Cas2 from Micromonosporaceae, a CRISPR-associated endonuclease, sets a mixed chemical problem for a binder. Part of the site is made of β-strands, whose backbone can pair with a strand from a partner. Around them lie greasy side chains (L6, V8, F31, W78, L79), a patch of histidines (H64, H66) and several arginines (R62, R75, R77). A shallow helical surface containing A46, A47 and V50 adds small, mostly nonpolar contacts. A partner must therefore cover hydrophobic surface without leaving polar groups unsatisfied, and it must place charge with care.

Target, Cas2: MNRPVLVVYDIVNDRRRAEVRARLGPIADRFQYSGWLVPPEVNLTAARVVADLAAVAGPADRIHGHAPCPDCARRARWLPARQPHRLTRQPGWTAH

The binder is a 94-residue minibinder. At the outset its fourth strand paired with target residues R77 and L79, and its fifth strand with I63, G65 and A67. Binder Y70, on the third strand, reached the histidine patch, and binder helix 1 lay near R77, L79 and R82 of the target.

Starting binder: MTLLEKITIIVKSDEDELSEEKINEILEKVAEEVKKYGEKLVKKHGKIVTVVAMVRIINKKGDVIPFLMYLEIDLEGNYSPLVVEQGGEVVDIN

This is the structural model for those sequences.
Amino acid sequence: MNRPVLVVYDIVNDRRRAEVRARLGPIADRFQYSGWLVPPEVNLTAARVVADLAAVAGPADRIHGHAPCPDCARRARWLPARQPHRLTRQPGWTAH
Amino acid sequence: MTLLEKITIIVKSDEDELSEEKINEILEKVAEEVKKYGEKLVKKHGKIVTVVAMVRIINKKGDVIPFLMYLEIDLEGNYSPLVVEQGGEVVDIN
Repeated sequence: MNRPVLVVYDIVNDRRRAEVRARLGPIADRFQYSGWLVPPEVNLTAARVVADLAAVAGPADRIHGHAPCPDCARRARWLPARQPHRLTRQPGWTAH
Repeated sequence: MTLLEKITIIVKSDEDELSEEKINEILEKVAEEVKKYGEKLVKKHGKIVTVVAMVRIINKKGDVIPFLMYLEIDLEGNYSPLVVEQGGEVVDIN
């Protein structure tokens, strides 16, 4: 599988949120405060990623995962930049 | 701590075929509306807000082009939204 996975969440408890971050950190790059990009090289589905996080989530927590198809991932873009931004890990592309 | 908001935005166009330039123009206008919506939520709740906007652009023929827009608004301002055409697996818990 050569698809990235975008993950966004709302974890209401500090302890559970730290556990979610600890699971994502080794395999993903942060693109927003609660948003992570799992690069396609990790070779996971959105269902697998979300299921792993749901195992430590509580009933009020929200988790969203999206694994765009290759064409959709290639055409992803940041606005207003209007240029395609590849959803893959690259030298020099880092989470802030 | 963030607040995650999911919204749906439908944009109907009078054009039979939409160029990529026209689609980008529509998405930029939607992003401005999402930013305004998110800013109100930040003021109301005092929290960083992440919005996942499901944007459906519908041409005159009724063809639908679906997008997901990921926009985060913090306590001091907005970040640039990431927009991805929806053509793959989406999974939501709650």

All the structures and effects described here are computed: complexes were predicted and then judged at their interfaces, and nothing was measured.

The first mutant carried E89I, on the binder's fifth strand. E89 used its side chain to hydrogen-bond to the backbone of target A46 and A47 and lay against both alanines, while its own backbone paired with A67. With isoleucine there, predicted binding was reduced. The backbone pairing with A67 survived, but the side chain's hydrogen bonds and its contact with the alanines were gone. The likely reason is that isoleucine's hydrocarbon side chain cannot hydrogen-bond. The starting design remained the best so far.

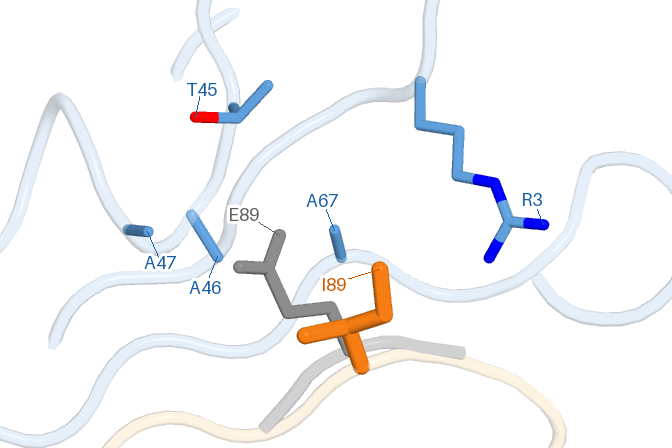
E89I in the binder, with the old side chain in gray, the new one in orange and target residues R3, T45, A46, A47 and A67 in blue. These views use one predicted model apiece and draw its polar contacts as dashes; the discussion ignores those that don't recur across predictions.

Next came I93V, near the end of the same strand. I93 pressed against target V50 and I63 and paired with I63 through its backbone. Predicted binding was essentially unchanged, and the mutation was not kept. V93 held the backbone pairing and the contact with V50 but lost side-chain contact with I63. Valine is one carbon smaller yet equally nonpolar, which probably explains why so little changed.

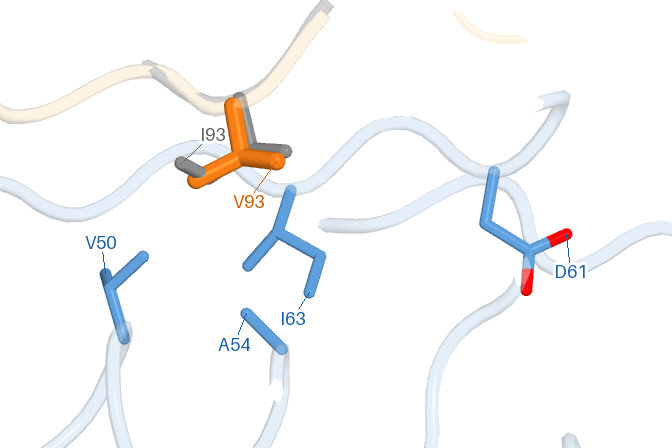
I93V in the binder, beside target residues V50, A54, D61 and I63.

The third mutant carried P81V, on the binder's fourth strand. P81 paired with target L79 through its backbone and also rested against that leucine. The modelled interface improved, and V81 was carried forward into the best design so far. Residue 81 itself made the same contacts as before, so they do not explain the gain. Changes appeared nearby: binder S80 now hydrogen-bonded to Q32, and the backbone of binder G87 to R3 and C69, while L82 lost its contact with L87 and V84 its contact with C72. Valine generally suits a β-strand better than proline does, and this may have helped the strand settle.

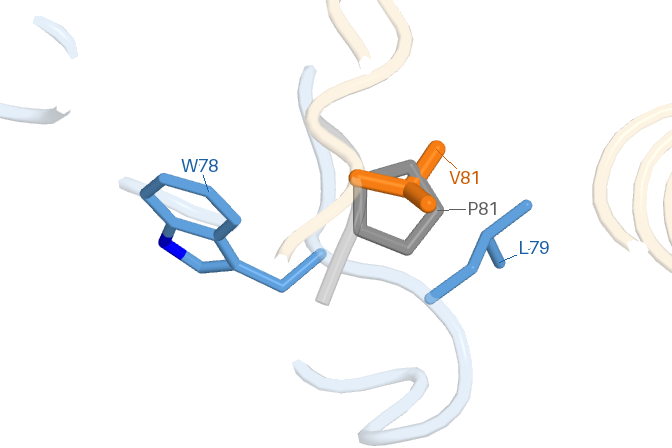
P81V in the binder, beside target residues W78 and L79.

N24R then altered helix 1, where N24 hydrogen-bonded to target R77. The mutant was predicted to bind about as well as the best design so far, which stayed in place. R24 lost the hydrogen bond and made only slight contact with R77. Two positively charged side chains would be expected to repel each other, but any such cost was too small to show in the overall result.

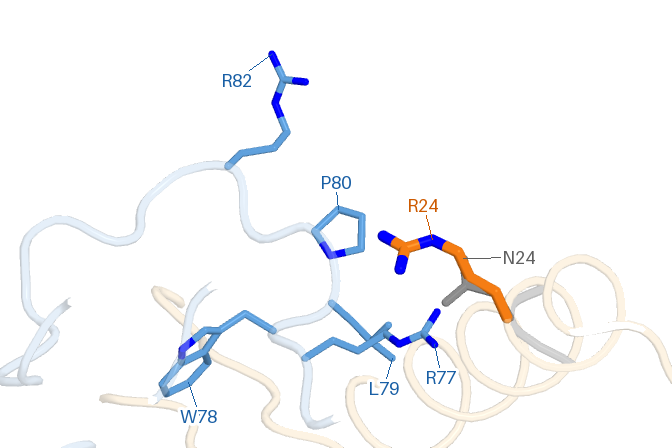
N24R in the binder, beside target residues R77, W78, L79, P80 and R82.

A double mutant joined T2V, on the first strand, to D92T, on the fifth. T2 lay against target Y33, while D92 both touched H64 and hydrogen-bonded to it. Predicted affinity did not change appreciably, and neither mutation was retained. V2 touched Y33 and S34, and T92 still touched H64 but without the hydrogen bond. The added nonpolar contact may have offset the lost polar one, though the pair cannot show what either mutation did alone.

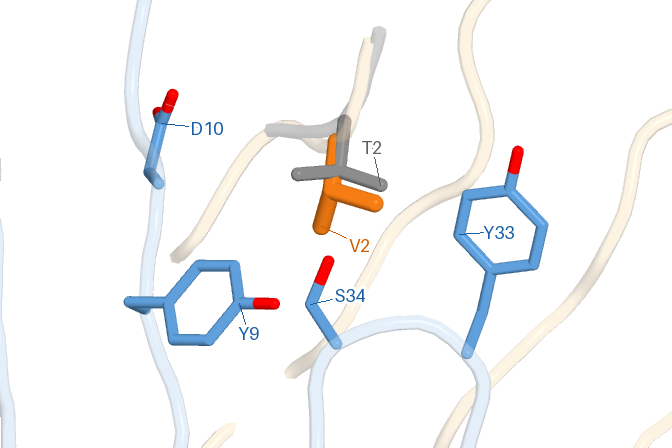
T2V in the binder, beside target residues Y9, D10, Y33 and S34.

Another pair combined E28D, on helix 1, with V90L, on the fifth strand. E28 lay against target L79, and V90 against H66. The mutant was an equally good predicted binder, no better than the best design so far, so both positions reverted. D28 gave up the contact with L79 and formed a salt bridge with R77, a natural match of opposite charges. L90 kept its predecessor's contact with H66. Elsewhere, binder V81 and L82 lost contacts with L79 and R77, which may have cancelled any benefit.

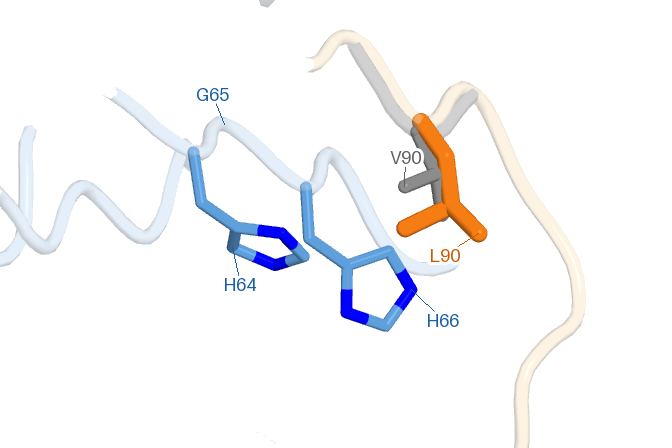
V90L in the binder, beside target residues H64, G65 and H66.

L3K and I48L were tried together, on the first and second strands. L3 only grazed target D10, whereas I48 sat against Y33. The outcome was again level with the best design so far, which was left as it was. K3 came no closer to D10 than leucine had, so its positive charge gained no salt bridge in the model. L48 kept the contact with Y33, as might be expected from a side chain of the same size and polarity.

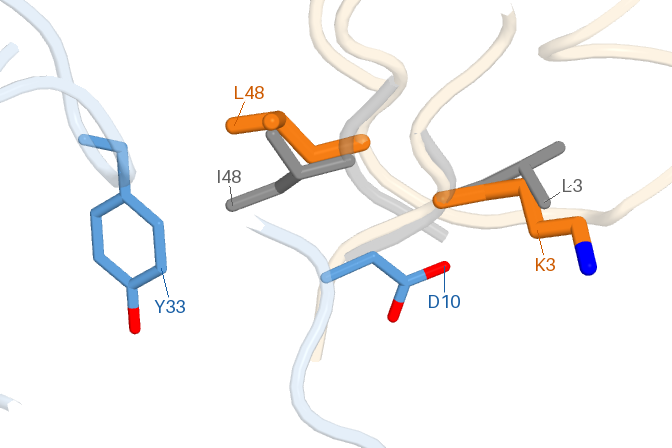
I48L and L3K in the binder, beside target residues D10 and Y33.

E89Q returned to the position facing A46 and A47, where the glutamate still hydrogen-bonded to the backbone of both alanines. Predicted binding was unchanged, and E89 stayed. Q89 kept its place against the alanines, its backbone pairing with A67 and a side-chain hydrogen bond to the backbone of A47, though not the one to A46. Glutamine has nearly glutamate's size and can still hydrogen-bond, so the negative charge itself seems to matter little here.

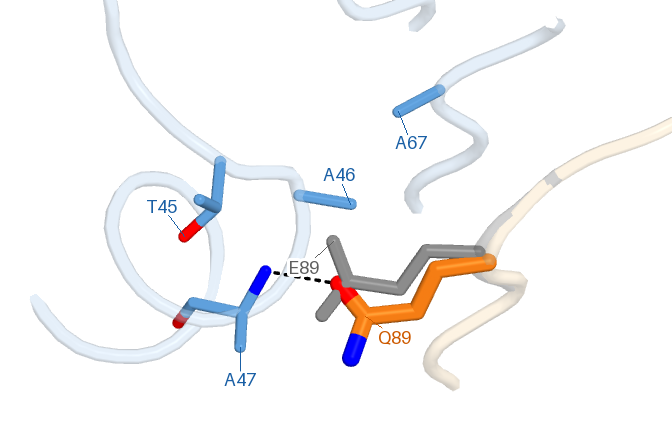
E89Q in the binder, beside target residues T45, A46, A47 and A67.

The next mutant paired Y70Q with E89P. Y70, on the third strand, touched target L6, V8 and H64, hydrogen-bonded to H64 and H66 through its side chain, and to Q32 through its backbone. E89 had the contacts already described. This was a poorer predicted binder, and both mutations were dropped. Q70 kept the backbone bond to Q32 and added a side-chain bond to it, but of the earlier side-chain contacts only the one with V8 remained. P89 kept its pairing with A67 but lost A46 and A47. Both changes removed contacts, so the loss cannot be assigned to one of them.

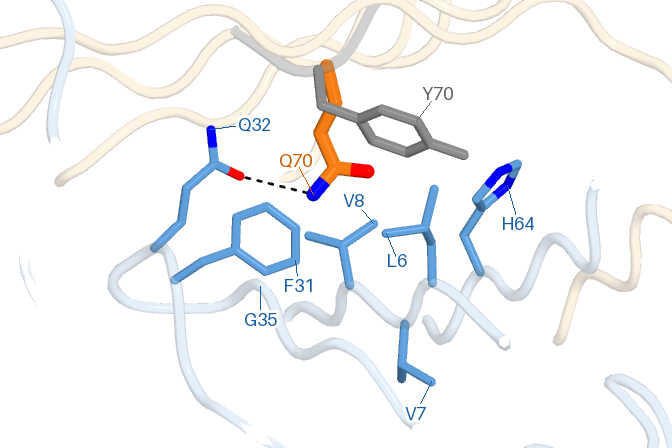
Y70Q in the binder, beside target residues L6, V7, V8, F31, Q32, G35 and H64.

M1I changed the binder's first residue, in a loop, where M1 made only slight contact with target R17. The result was no clear change, and methionine remained. I1 did settle against V12 and R17, but binder E72 lost a hydrogen bond to the backbone of S34. A little extra nonpolar contact at the edge of the interface was evidently not enough to shift the prediction.

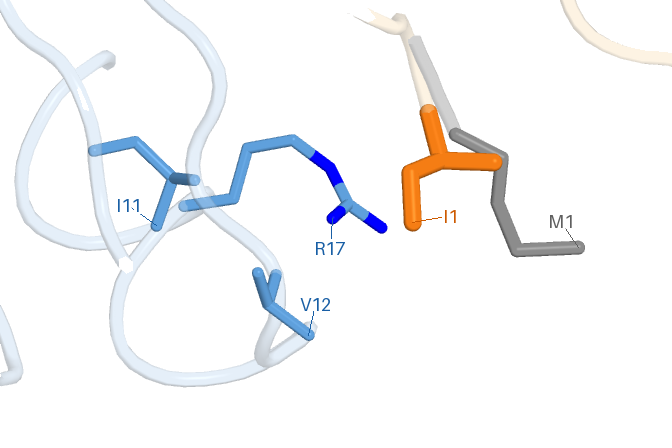
M1I in the binder, beside target residues I11, V12 and R17.

A further double mutant carried V83W, on the fourth strand, and V91M, on the fifth. V83 lay against target L79 and paired with R77 through its backbone, while V91 covered A46, A47 and V50 and paired with G65. The two larger side chains left predicted affinity about where it was, and neither was adopted. Both backbone pairings held. W83 also reached R77, and M91 covered the same residues as valine. Against this, binder N24 lost its hydrogen bond to R77 and S80 its contact with W78, so extra bulk brought no net advantage.

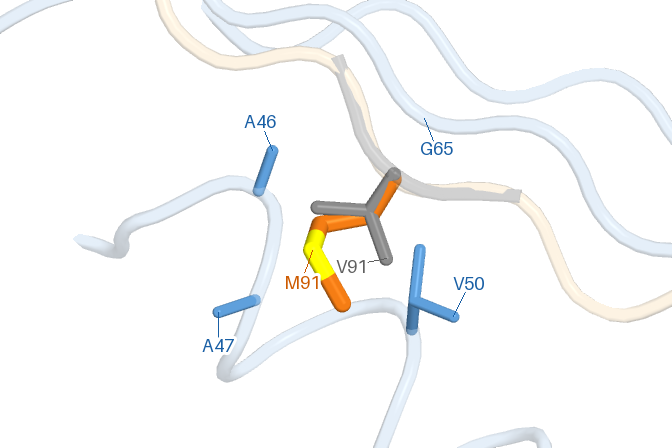
V91M in the binder, beside target residues A46, A47, V50 and G65.

Y70R tested the third-strand position on its own, replacing the tyrosine that met L6, V8, Q32, H64 and H66. The mutation is computed to be strongly unfavorable, and Y70 was kept. R70 touched only L6; the hydrogen bonds to Q32, H64 and H66 disappeared, as did the contacts with V8 and H64. A new salt bridge between binder E20 and target R77 did not make up for this. Arginine's charge is probably a poor match for a pocket lined partly by nonpolar side chains.

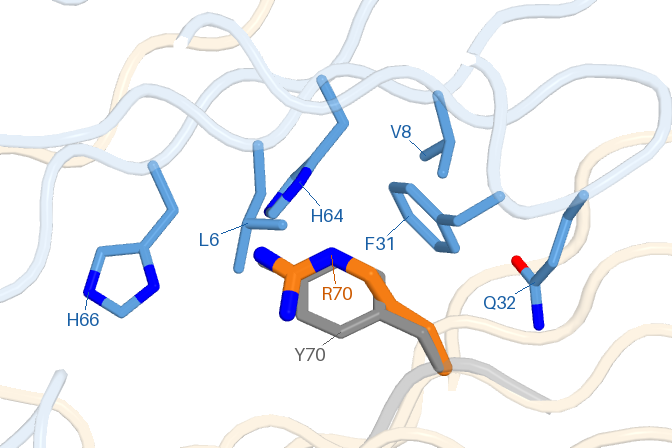
Y70R in the binder, beside target residues L6, V8, F31, Q32, H64 and H66.

L27N, on helix 1, was then combined with E72Q, on the third strand. L27 made only slight contact with target R77 and L79. E72 lay against Q32 and Y33 and hydrogen-bonded to the backbone of Y33 and S34. The pair was predicted to bind better, and both mutations entered the best design so far. N27 still grazed L79, while Q72 kept its contacts with Q32 and Y33 and its bond to the backbone of Y33, losing the one to S34. Neither residue gained a contact that explains the improvement, and the pair does not show which mutation mattered.

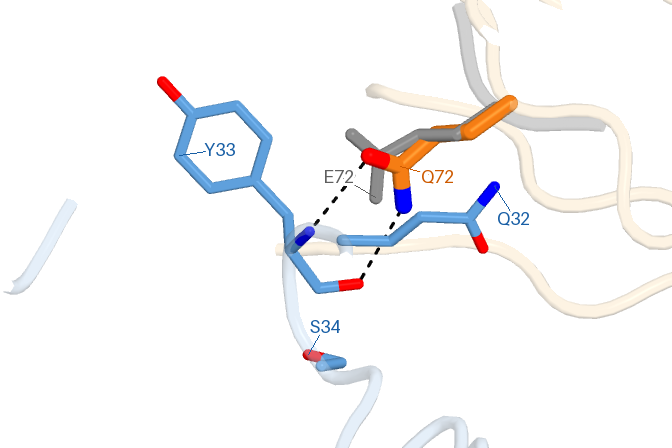
E72Q in the binder, beside target residues Q32, Y33 and S34.

E28K and Y79I followed. In the best design so far, E28 formed a salt bridge with target R77 and lay against L79; Y79, on the fourth strand, had no steady contact with the target. The modelled interface was neither better nor worse overall, and both original residues stayed. K28 still lay against L79 but lost the salt bridge, as expected when a positive charge faces arginine. I79 made slight contact with R82.

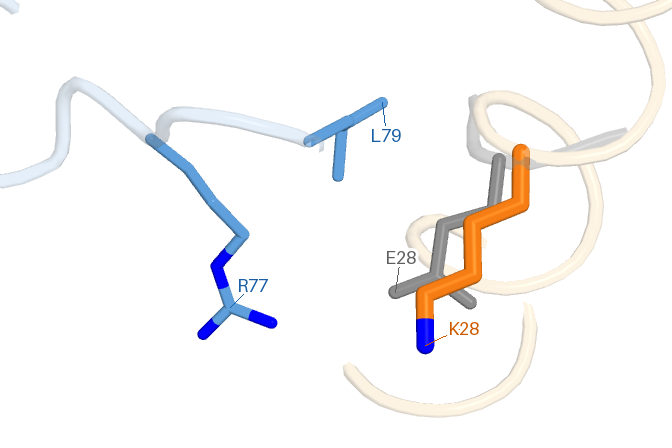
E28K in the binder, beside target residues R77 and L79.

V91Y placed an aromatic ring where V91 covered A46, A47 and V50 and paired with G65. Predicted binding held steady, and valine was retained. Y91 touched the same residues and kept the backbone pairing. This shallow surface apparently accepts a larger side chain without rewarding it.

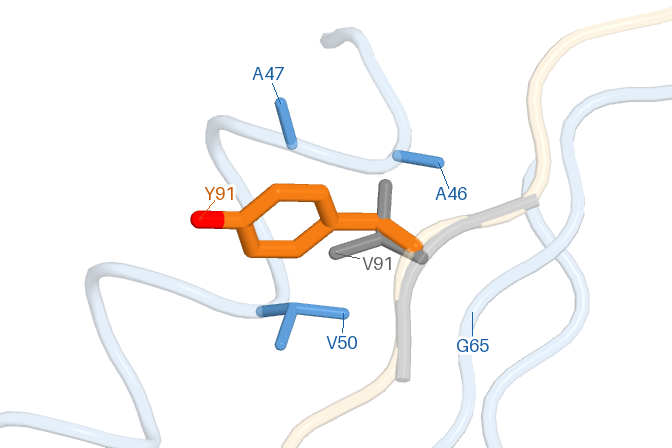
V91Y in the binder, beside target residues A46, A47, V50 and G65.

The last mutant combined L68V, on the third strand, with V91G. L68 lay against target H66, and V91 had the contacts just described. The combination is computed to be unfavorable, and it was rejected. V68 kept the contact with H66. G91 kept only its backbone pairing with G65, leaving A46, A47 and V50 uncovered by this residue. Because glycine has no side chain, V91G is the likelier cause, but the two mutations were not separated.

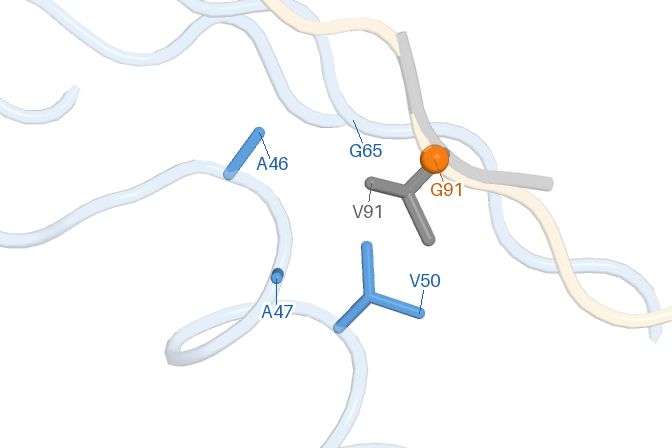
V91G in the binder, beside target residues A46, A47, V50 and G65.

The best design overall was therefore the one carrying P81V, L27N and E72Q. It was predicted to bind far better than the starting design, and its modelled interface was a confident one.

Final binder: MTLLEKITIIVKSDEDELSEEKINEINEKVAEEVKKYGEKLVKKHGKIVTVVAMVRIINKKGDVIPFLMYLQIDLEGNYSVLVVEQGGEVVDIN

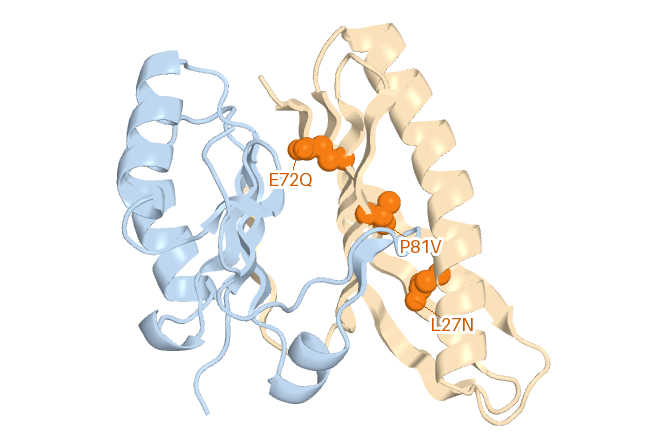
The whole final complex, with the target in pale blue, the binder in pale orange and the side chains that differ from the start as orange spheres.

For this target, the predictions favor a binder whose strands pair with the backbone at R77 and L79 on one side and at I63, G65 and A67 on the other. Binder position 70 carries much of the interface. It calls for tyrosine, which combines an aromatic surface for L6, V8 and H64 with a polar group for the histidines; arginine is the choice most clearly to avoid, and glutamine did poorly, though only alongside E89P. Position 89 needs a side chain that can hydrogen-bond near A46 and A47: glutamate and glutamine were equivalent, while isoleucine was worse. Position 91 seems to need some side chain over A46, A47 and V50. Valine, methionine and tyrosine all served, whereas glycine appeared in a weaker pair.

At position 81 the predictions favor valine over proline. At position 93, isoleucine and valine did equally well against V50. Glutamine at position 72 and asparagine at position 27 are worth keeping together, since their separate effects are unknown. Helix positions 24 and 28, near R77, tolerated changes even of charge, so a single polar contact there appears to count for less than the strand contacts. The broader lesson is to protect the paired strands and the tyrosine first, and not to expect added bulk or an extra contact at the edge to improve predicted binding by itself.